A nanobody against a FeoA domain

The surface our binder covers is a loop bearing a proline, a leucine, an aspartate and a second proline, together with a nearby strand and an arginine just beyond it. The target is a FeoA domain protein from Planctomycetaceae, and the binder is a nanobody. Every structure and every change in binding here comes from a model's prediction, and none is measured.

The target sequence: MRTLRQLGRGETGTVVEVRGEDAVAIRLMEMGITEGESMTFRGAAPLGDPLEFLLRGYHLSLRASEADRVVISES

The starting nanobody: QVQLQESGGGLVQAGGSLRLSCAASGTTSIFYMMGWYRQAPGKEREFVAAISDDGIPNYADSVKGRFTISRDNAKNTVYLQMNSLKPEDTAVYYCAVRLDSLPGISGPLYWGQGTQVTVSS

Co-folded model of the target and the binder:
């Protein structure tokens, strides 16, 4: 099972679910990281973390641990 | 205003060791990422190593197995133990820190002034 953390630069995944029921999972979903959304990995920020993604044209920065919460399928 | 104080640079023979330190002040928050870049004359600044607030390190391939990064969150200080030094490690080493981030938002990045490391043959 793949997560956003496992995308290579320029790859796109389709969100299947966000793992967990804690405040972090809720915030990720409130940002629009929900089933069916496409997210593209753009690269790591300076120092290698956070990881930078595109969602609907928006730039989002996720910690590697947060990106690991987001289960994807390859589109 | 975040301030970074680097120390530990100097001149060393090839095969030797140095330990760099960078103490950060000007905030009570723990830095999310702390790390090191280096810049040799005539070259672009390159990533060396970084470590997250939960202690997960990341290294450039050129230094894996020779350099070890660590941090002391109570002192807001990051360390770089550099072993088996080579002349190609000669550079100005810059401390860099990133404040905490919220999901979706990166925190600010701050840079030190740099410390010279010179490795002679």
């Amino acid at each position: 099972m793949r997560t956003l953390r496992q995308l290579g630069r320029g790859e796109t995944g389709t969100v299947v679910e966000v793992r967990g029921e804690d405040a972090v999972a809720i915030r990720l979903m409130e940002m629009g990281i929900t089933e069916g959304e496409s997210m593209t990995f753009r690269g790591a920020a300076p120092l290698g973390d956070p990881l930078e993604f595109l969602l609907r044209g928006y730039h989002l920065s996720l910690r590697a641990s947060e990106a690991d919460r987001v289960v994807i399928s390859e589109s | 205003q975040v301030q970074l104080q680097e120390s530990g640079g100097g001149l060393v023979q090839a095969g030797g060791s140095l330990r760099l330190s960078c103490a950060a002040s000007g905030t009570t928050s723990i830095f999310y990422m702390m790390g090191w870049y280096r810049q040799a004359p005539g070259k672009e600044r390159e990533f060396v190593a970084a470590i997250s607030d939960d202690g997960i390190p990341n290294y450039a391939d050129s230094v894996k197995g020779r350099f070890t990064i660590s941090r002391d969150n109570a002192k807001n200080t990051v360390y770089l133990q550099m072993n088996s030094l080579k002349p190609e490690d000669t550079a100005v080493y810059y401390c860099a820190v990133r404040l905490d981030s919220l999901p979706g938002i990166s925190g600010p990045l701050y840079w030190g002034q740099g410390t010279q490391v010179t490795v002679s043959s």

Numbering is sequential along each chain, with no antibody scheme applied. At the start, the target's L47 is surrounded by the binder's M33, Y37, F47, A50, A96 and L109. The target's R63 forms salt bridges with the binder's D53 and D100, and the target's S61 hydrogen-bonds to CDR3. Each mutant is made from the current lead and compared with it.

Mutant 1. The R98Q variant is predicted to bind the target better. In CDR3, arginine hydrogen-bonds to the backbone of the target's P46 and rests against P50, while glutamine keeps only the P50 contact. The binder's Y37 moves its hydrogen bond from the target's L47 backbone to that of P46, and the binder's L109 loses touch with L47. Perhaps the shorter, neutral side chain lets the target loop settle differently. This becomes the current lead.

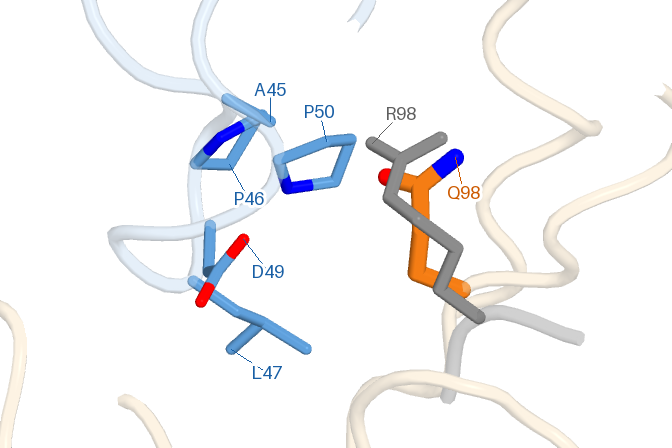
R98Q beside target residues P46, L47 and P50, with the old side chain gray, the new one orange and the target's residues blue. Here and below, any dashes link polar atoms that lie close in one sampled model; the description keeps to bonds found in a majority of the models.

Mutant 2. The binder bearing Y32M is expected to engage the target about as tightly as the current lead does. This CDR1 position loses its hydrogen bond to the target's D49, but methionine still lies against D49, P50 and R63. Packing seems to matter more here than the hydroxyl. The lead is unchanged.

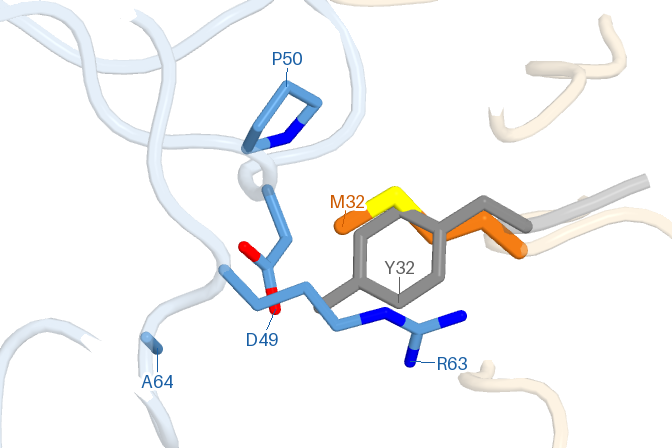
Y32M with target residues D49, P50 and R63.

Mutant 3. Against the target, L109N is predicted to perform far worse than the current lead. This CDR3 leucine sits against the target's P46, and with asparagine the model finds no convincing complex. A polar amide is probably a poor partner for the proline ring.

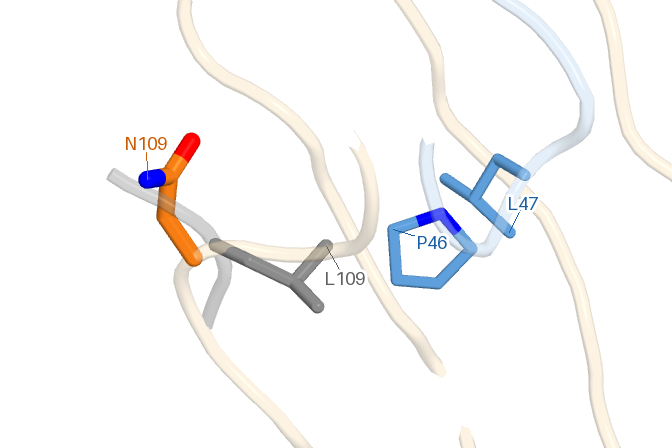
L109N laid onto the earlier design's pose, with target residues P46 and L47.

Mutant 4. G104A is worth a look because it impairs predicted binding. This CDR3 glycine makes a backbone-to-backbone hydrogen bond with the target's S61, and the alanine mutant cannot be placed reliably. The pairing may need a conformation, or a closeness, that only glycine allows.

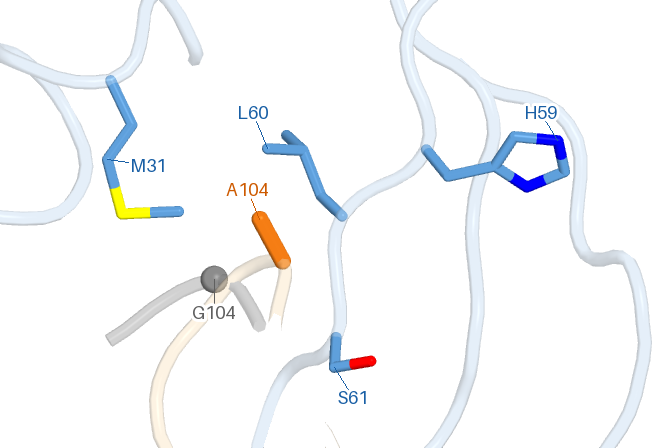
G104A with target residues M31, L60 and S61.

Mutant 5. The I105Y change seems to do nothing to computed binding. Both side chains only graze the target's S61, which may explain the tolerance right next to G104. We keep the isoleucine.

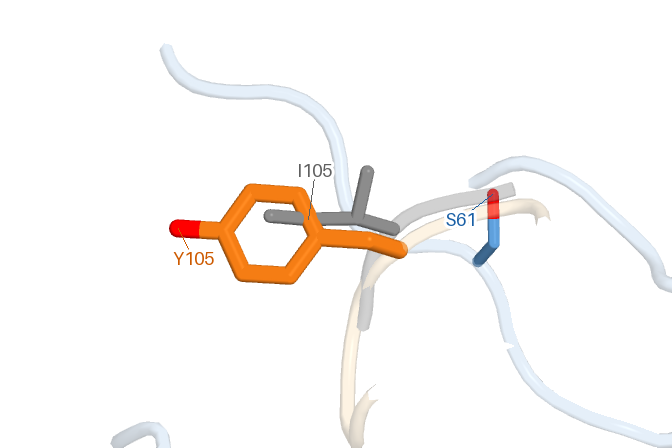
I105Y with target residue S61.

Mutant 6. The P103R variant binds the target better in the model. Proline at this CDR3 position leans on the target's R27, whereas arginine merely brushes M31. The new contact appears elsewhere, a hydrogen bond from the binder's S101 to the target's S61. Removing the rigid proline may therefore help by letting CDR3 adjust. We carry P103R forward.

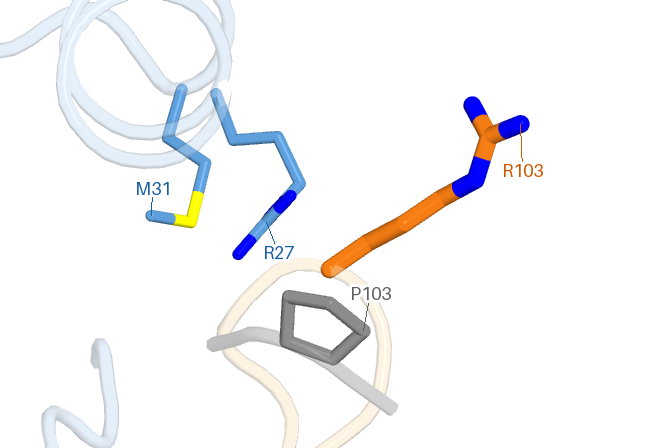
P103R with target residues R27 and M31.

Mutant 7. The binder bearing M33R and Q98L is predicted to engage the target far less tightly than the current lead does. The binder's M33, in CDR1, covers the target's L47 and D49, and Q98 meets P50. No dependable pose survives. Putting a charge beside L47 could be costly, but we cannot separate the two substitutions.

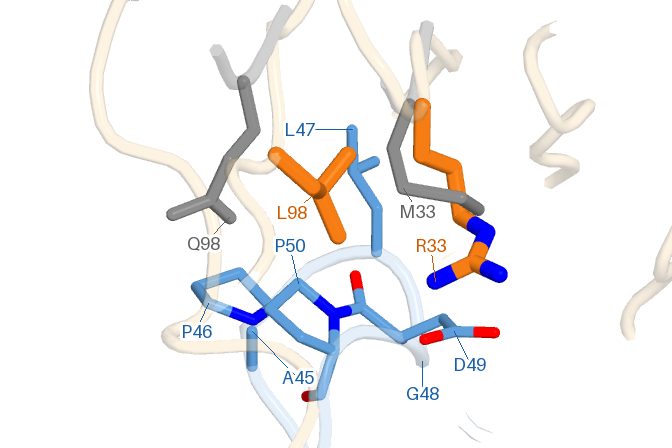
M33R and Q98L laid onto the earlier design's pose, with the target loop from A45 to P50.

Mutant 8. Against the target, S106N performs worse than the current lead in the prediction. This CDR3 serine only skims the target's P50, E52 and S61. Asparagine presses against S61 and hydrogen-bonds to it, while the binder's S101 loses its own bond to S61. The larger residue may be displacing a neighbor, so a new hydrogen bond need not be a gain.

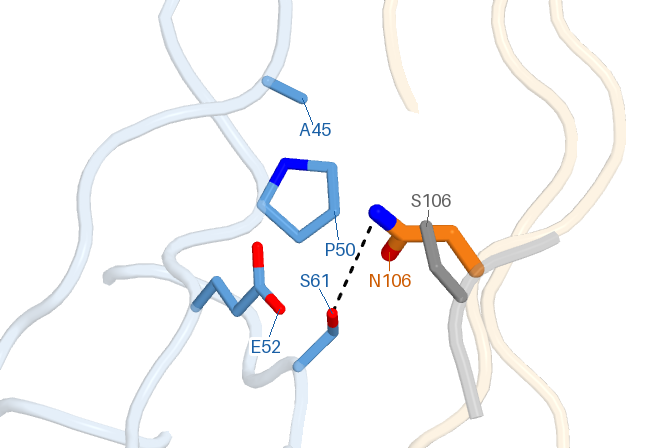
S106N with target residues P50, E52 and S61.

Mutant 9. D53N with L109V weakens predicted binding. In CDR2, neutral asparagine gives up the salt bridge and hardly reaches the target's R63, while valine at 109 still contacts the target's P46. The lost charge pair is a natural suspect, though the shorter valine could also contribute.

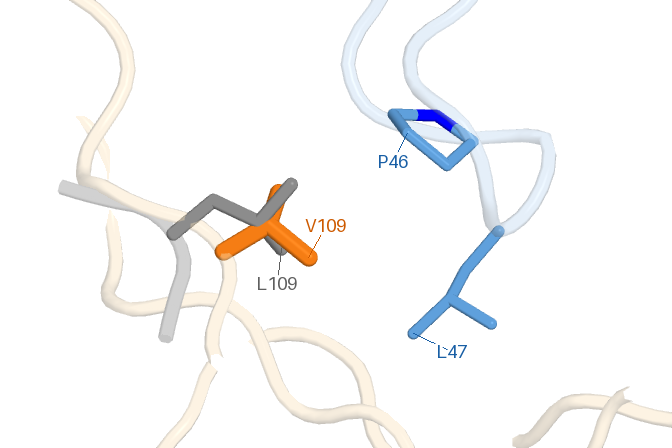
L109V with target residues P46 and L47.

Mutant 10. The combination of Y32M and S101V seems to help, by the model's estimate. Methionine again keeps the packing on the target's D49, P50 and R63 without the hydrogen bond. In CDR3, valine trades serine's hydrogen bond to the target's S61 for packing against both P50 and S61. Y32M alone was neutral in an earlier lead, which points toward the valine, although it is never tested alone. Both substitutions enter the current lead.

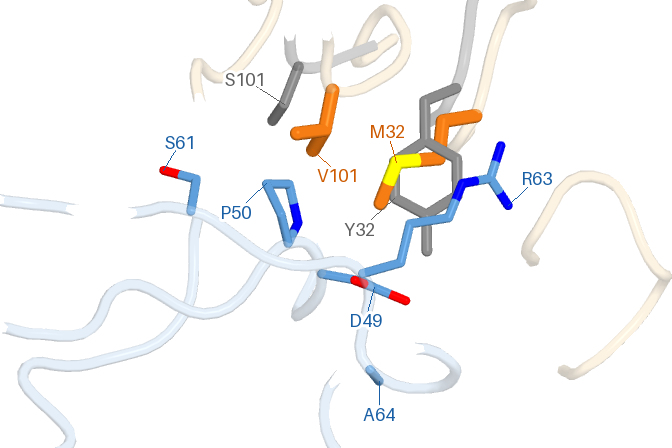
Y32M and S101V with target residues D49, P50, S61 and R63.

Mutant 11. The variant with G35Q and S106Y is predicted to bind far worse. The binder's G35, in CDR1, lies just within reach of the target's L47, and S106 lightly touches P50 and S61. With both enlarged, the model cannot settle on a complex. Crowding at either site is plausible.

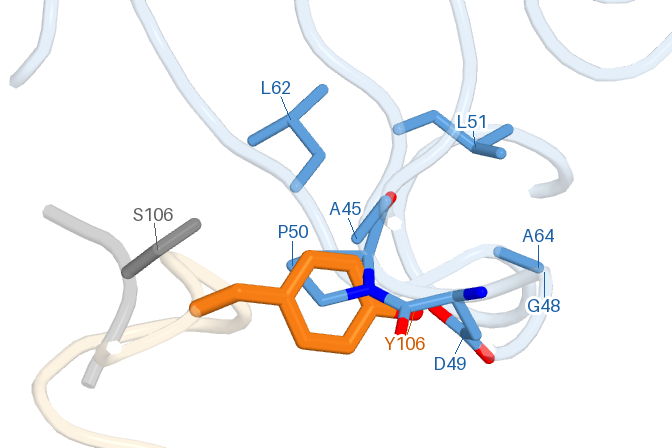
S106Y laid onto the earlier design's pose, with target residues including D49, P50 and L51.

Mutant 12. The binder bearing A50V is expected to hold the target far less tightly than the current lead does. This CDR2 alanine contacts the target's L47, and valine leaves no credible pose. Both are nonpolar, so size is the likely problem: two extra methyl groups may take space that L47 needs.

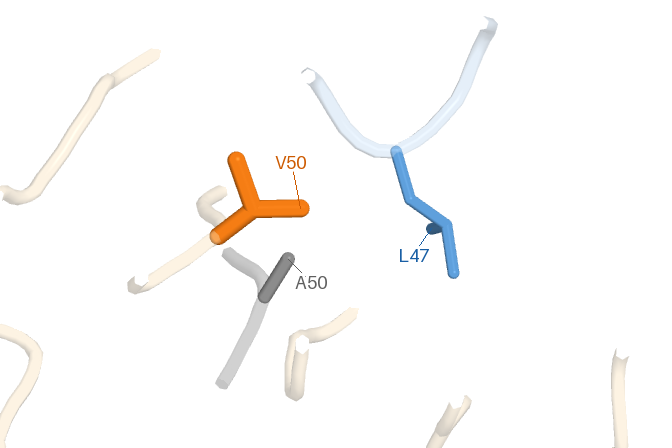
A50V with target residue L47.

Mutant 13. Against the target, M32Y with Q98W is predicted to perform far worse than the current lead. The binder's M32 covers the target's D49, P50 and R63, and Q98 meets P50, but the mutant has no trustworthy placement. Earlier leads tolerate tyrosine at 32, so suspicion falls on the bulky tryptophan.

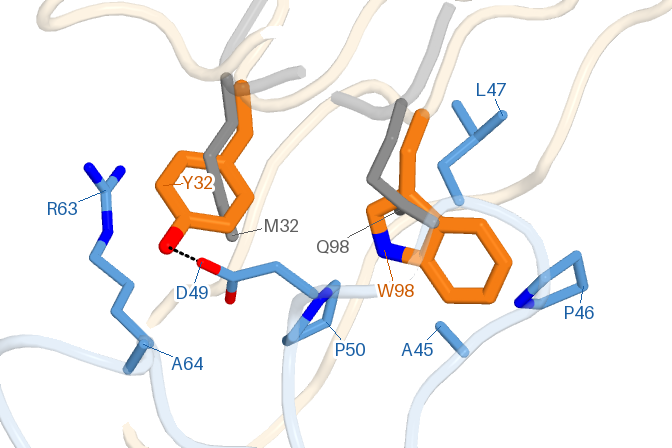
M32Y and Q98W with target residues including P46, D49, P50 and R63.

Mutant 14. S106F is worth a look because it sharply impairs computed binding. Here we still have a pose, and phenylalanine packs against the target's P50 and S61, which serine only skims. The contacts alone do not explain the loss. As with asparagine, a larger residue may disturb the way CDR3 sits.

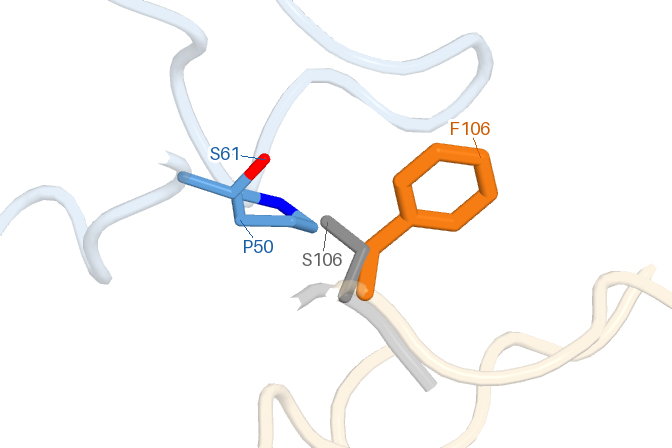
S106F with target residues P50 and S61.

Mutant 15. The pairing of M33N and V101T seems to hurt predicted binding badly. The binder's M33 lies on the target's L47 and D49, and V101 on P50 and S61. Both become more polar, and no reliable complex remains. Lost hydrophobic packing is a reasonable guess, but we cannot assign it to one position.

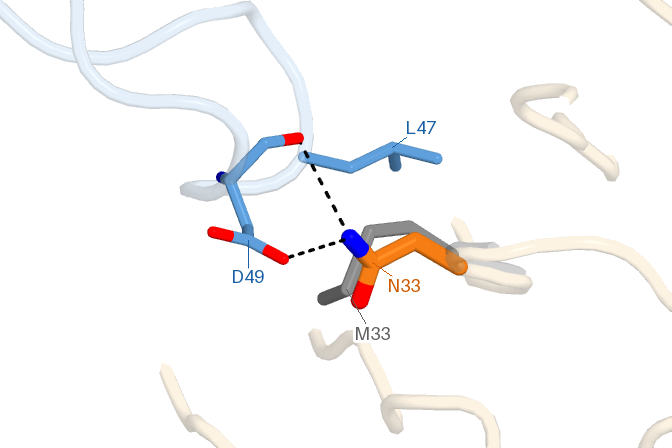
M33N with target residues L47 and D49.

Mutant 16. The variant with A50V and A96Y binds far worse in the model. Both binder alanines border the target's L47, and enlarging them leaves the pose undetermined. A50V already does this by itself, so we learn little about the tyrosine in CDR3.

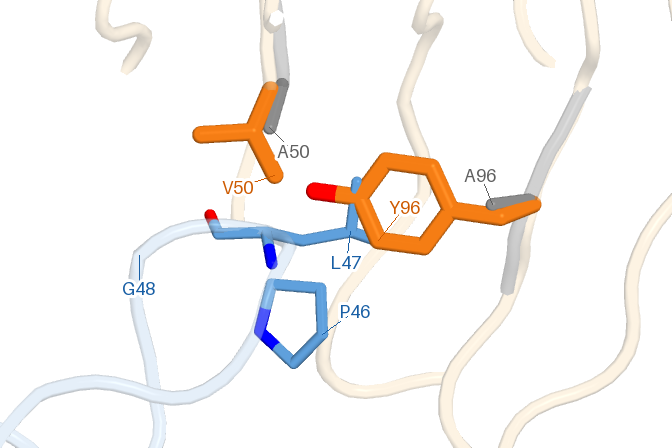
A96Y and A50V laid onto the earlier design's pose, with target residues P46, L47 and G48.

Mutant 17. The binder bearing G35K and S106R is predicted to engage the target far less tightly than the current lead does. Long, charged side chains replace small residues near the target's L47 and P50, and the model offers no firm placement. Either bulk or charge could be responsible, at either site.

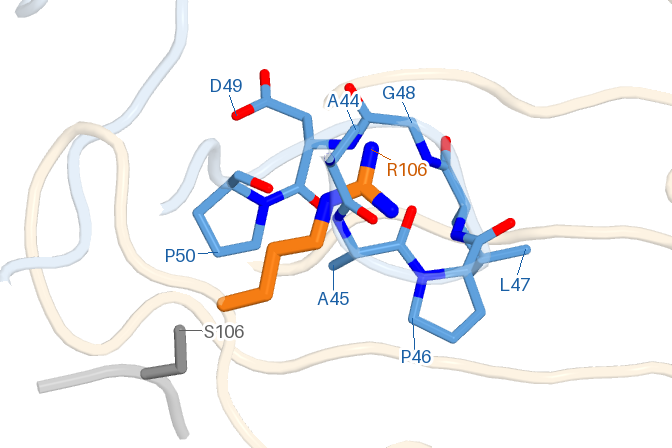
S106R laid onto the earlier design's pose, with the target segment from A44 to P50.

Mutant 18. Against the target, L109A is expected to perform far worse than the current lead. Leucine now contacts both P46 and L47 of the target, and alanine yields no convincing complex. Taken with the asparagine result, this suggests that the position needs nonpolar bulk.

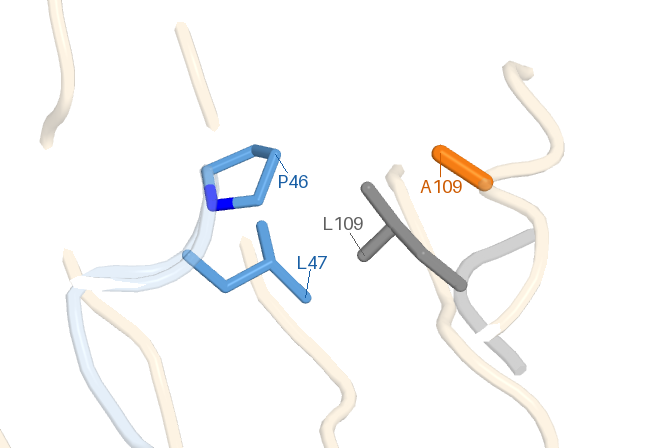
L109A with target residues P46 and L47.

Mutant 19. G35M greatly impairs predicted binding. Glycine scarcely touches the target's L47, yet with methionine the pose becomes uncertain. This single substitution suggests that the glycine's value is the room it leaves, which also fits the glutamine and lysine mutants.

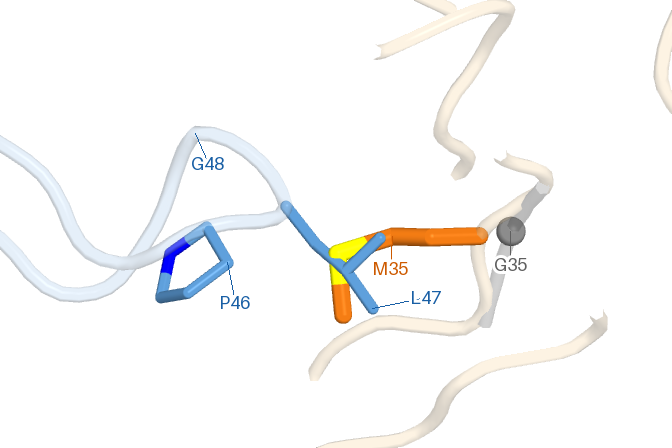
G35M laid onto the earlier design's pose, with target residues P46, L47 and G48.

The best design overall is mutant 10, which carries Y32M, R98Q, S101V and P103R. It is predicted to bind far better than the starting nanobody, with moderate confidence in the modelled interface.

Its sequence: QVQLQESGGGLVQAGGSLRLSCAASGTTSIFMMMGWYRQAPGKEREFVAAISDDGIPNYADSVKGRFTISRDNAKNTVYLQMNSLKPEDTAVYYCAVQLDVLRGISGPLYWGQGTQVTVSS

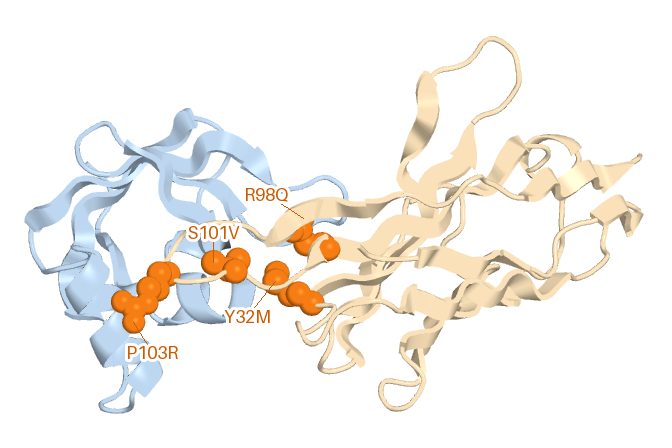
The whole final complex, with the target pale blue, the binder pale orange and the side chains that differ from the start as orange spheres.

So what does this target want? The predictions favor a snug, largely nonpolar pocket for its L47, with the binder's G35 and A50 kept small and L109 kept large and hydrophobic against the target's P46. The binder's M33, Y37 and A96 complete that pocket, though none is tested alone.

Around the target's P50, the predictions favor moderately sized, uncharged side chains: glutamine at binder position 98, probably valine at 101, and either methionine or tyrosine at 32. The best design also keeps the binder's D53 and D100 paired with the target's R63. Along the target's S61, the model prefers glycine at binder position 104, a small serine at 106 and arginine over proline at 103, while 105 accepts isoleucine or tyrosine. The changes to avoid are added bulk at binder positions 35, 50, 104 and 106, and a small or polar residue at 109.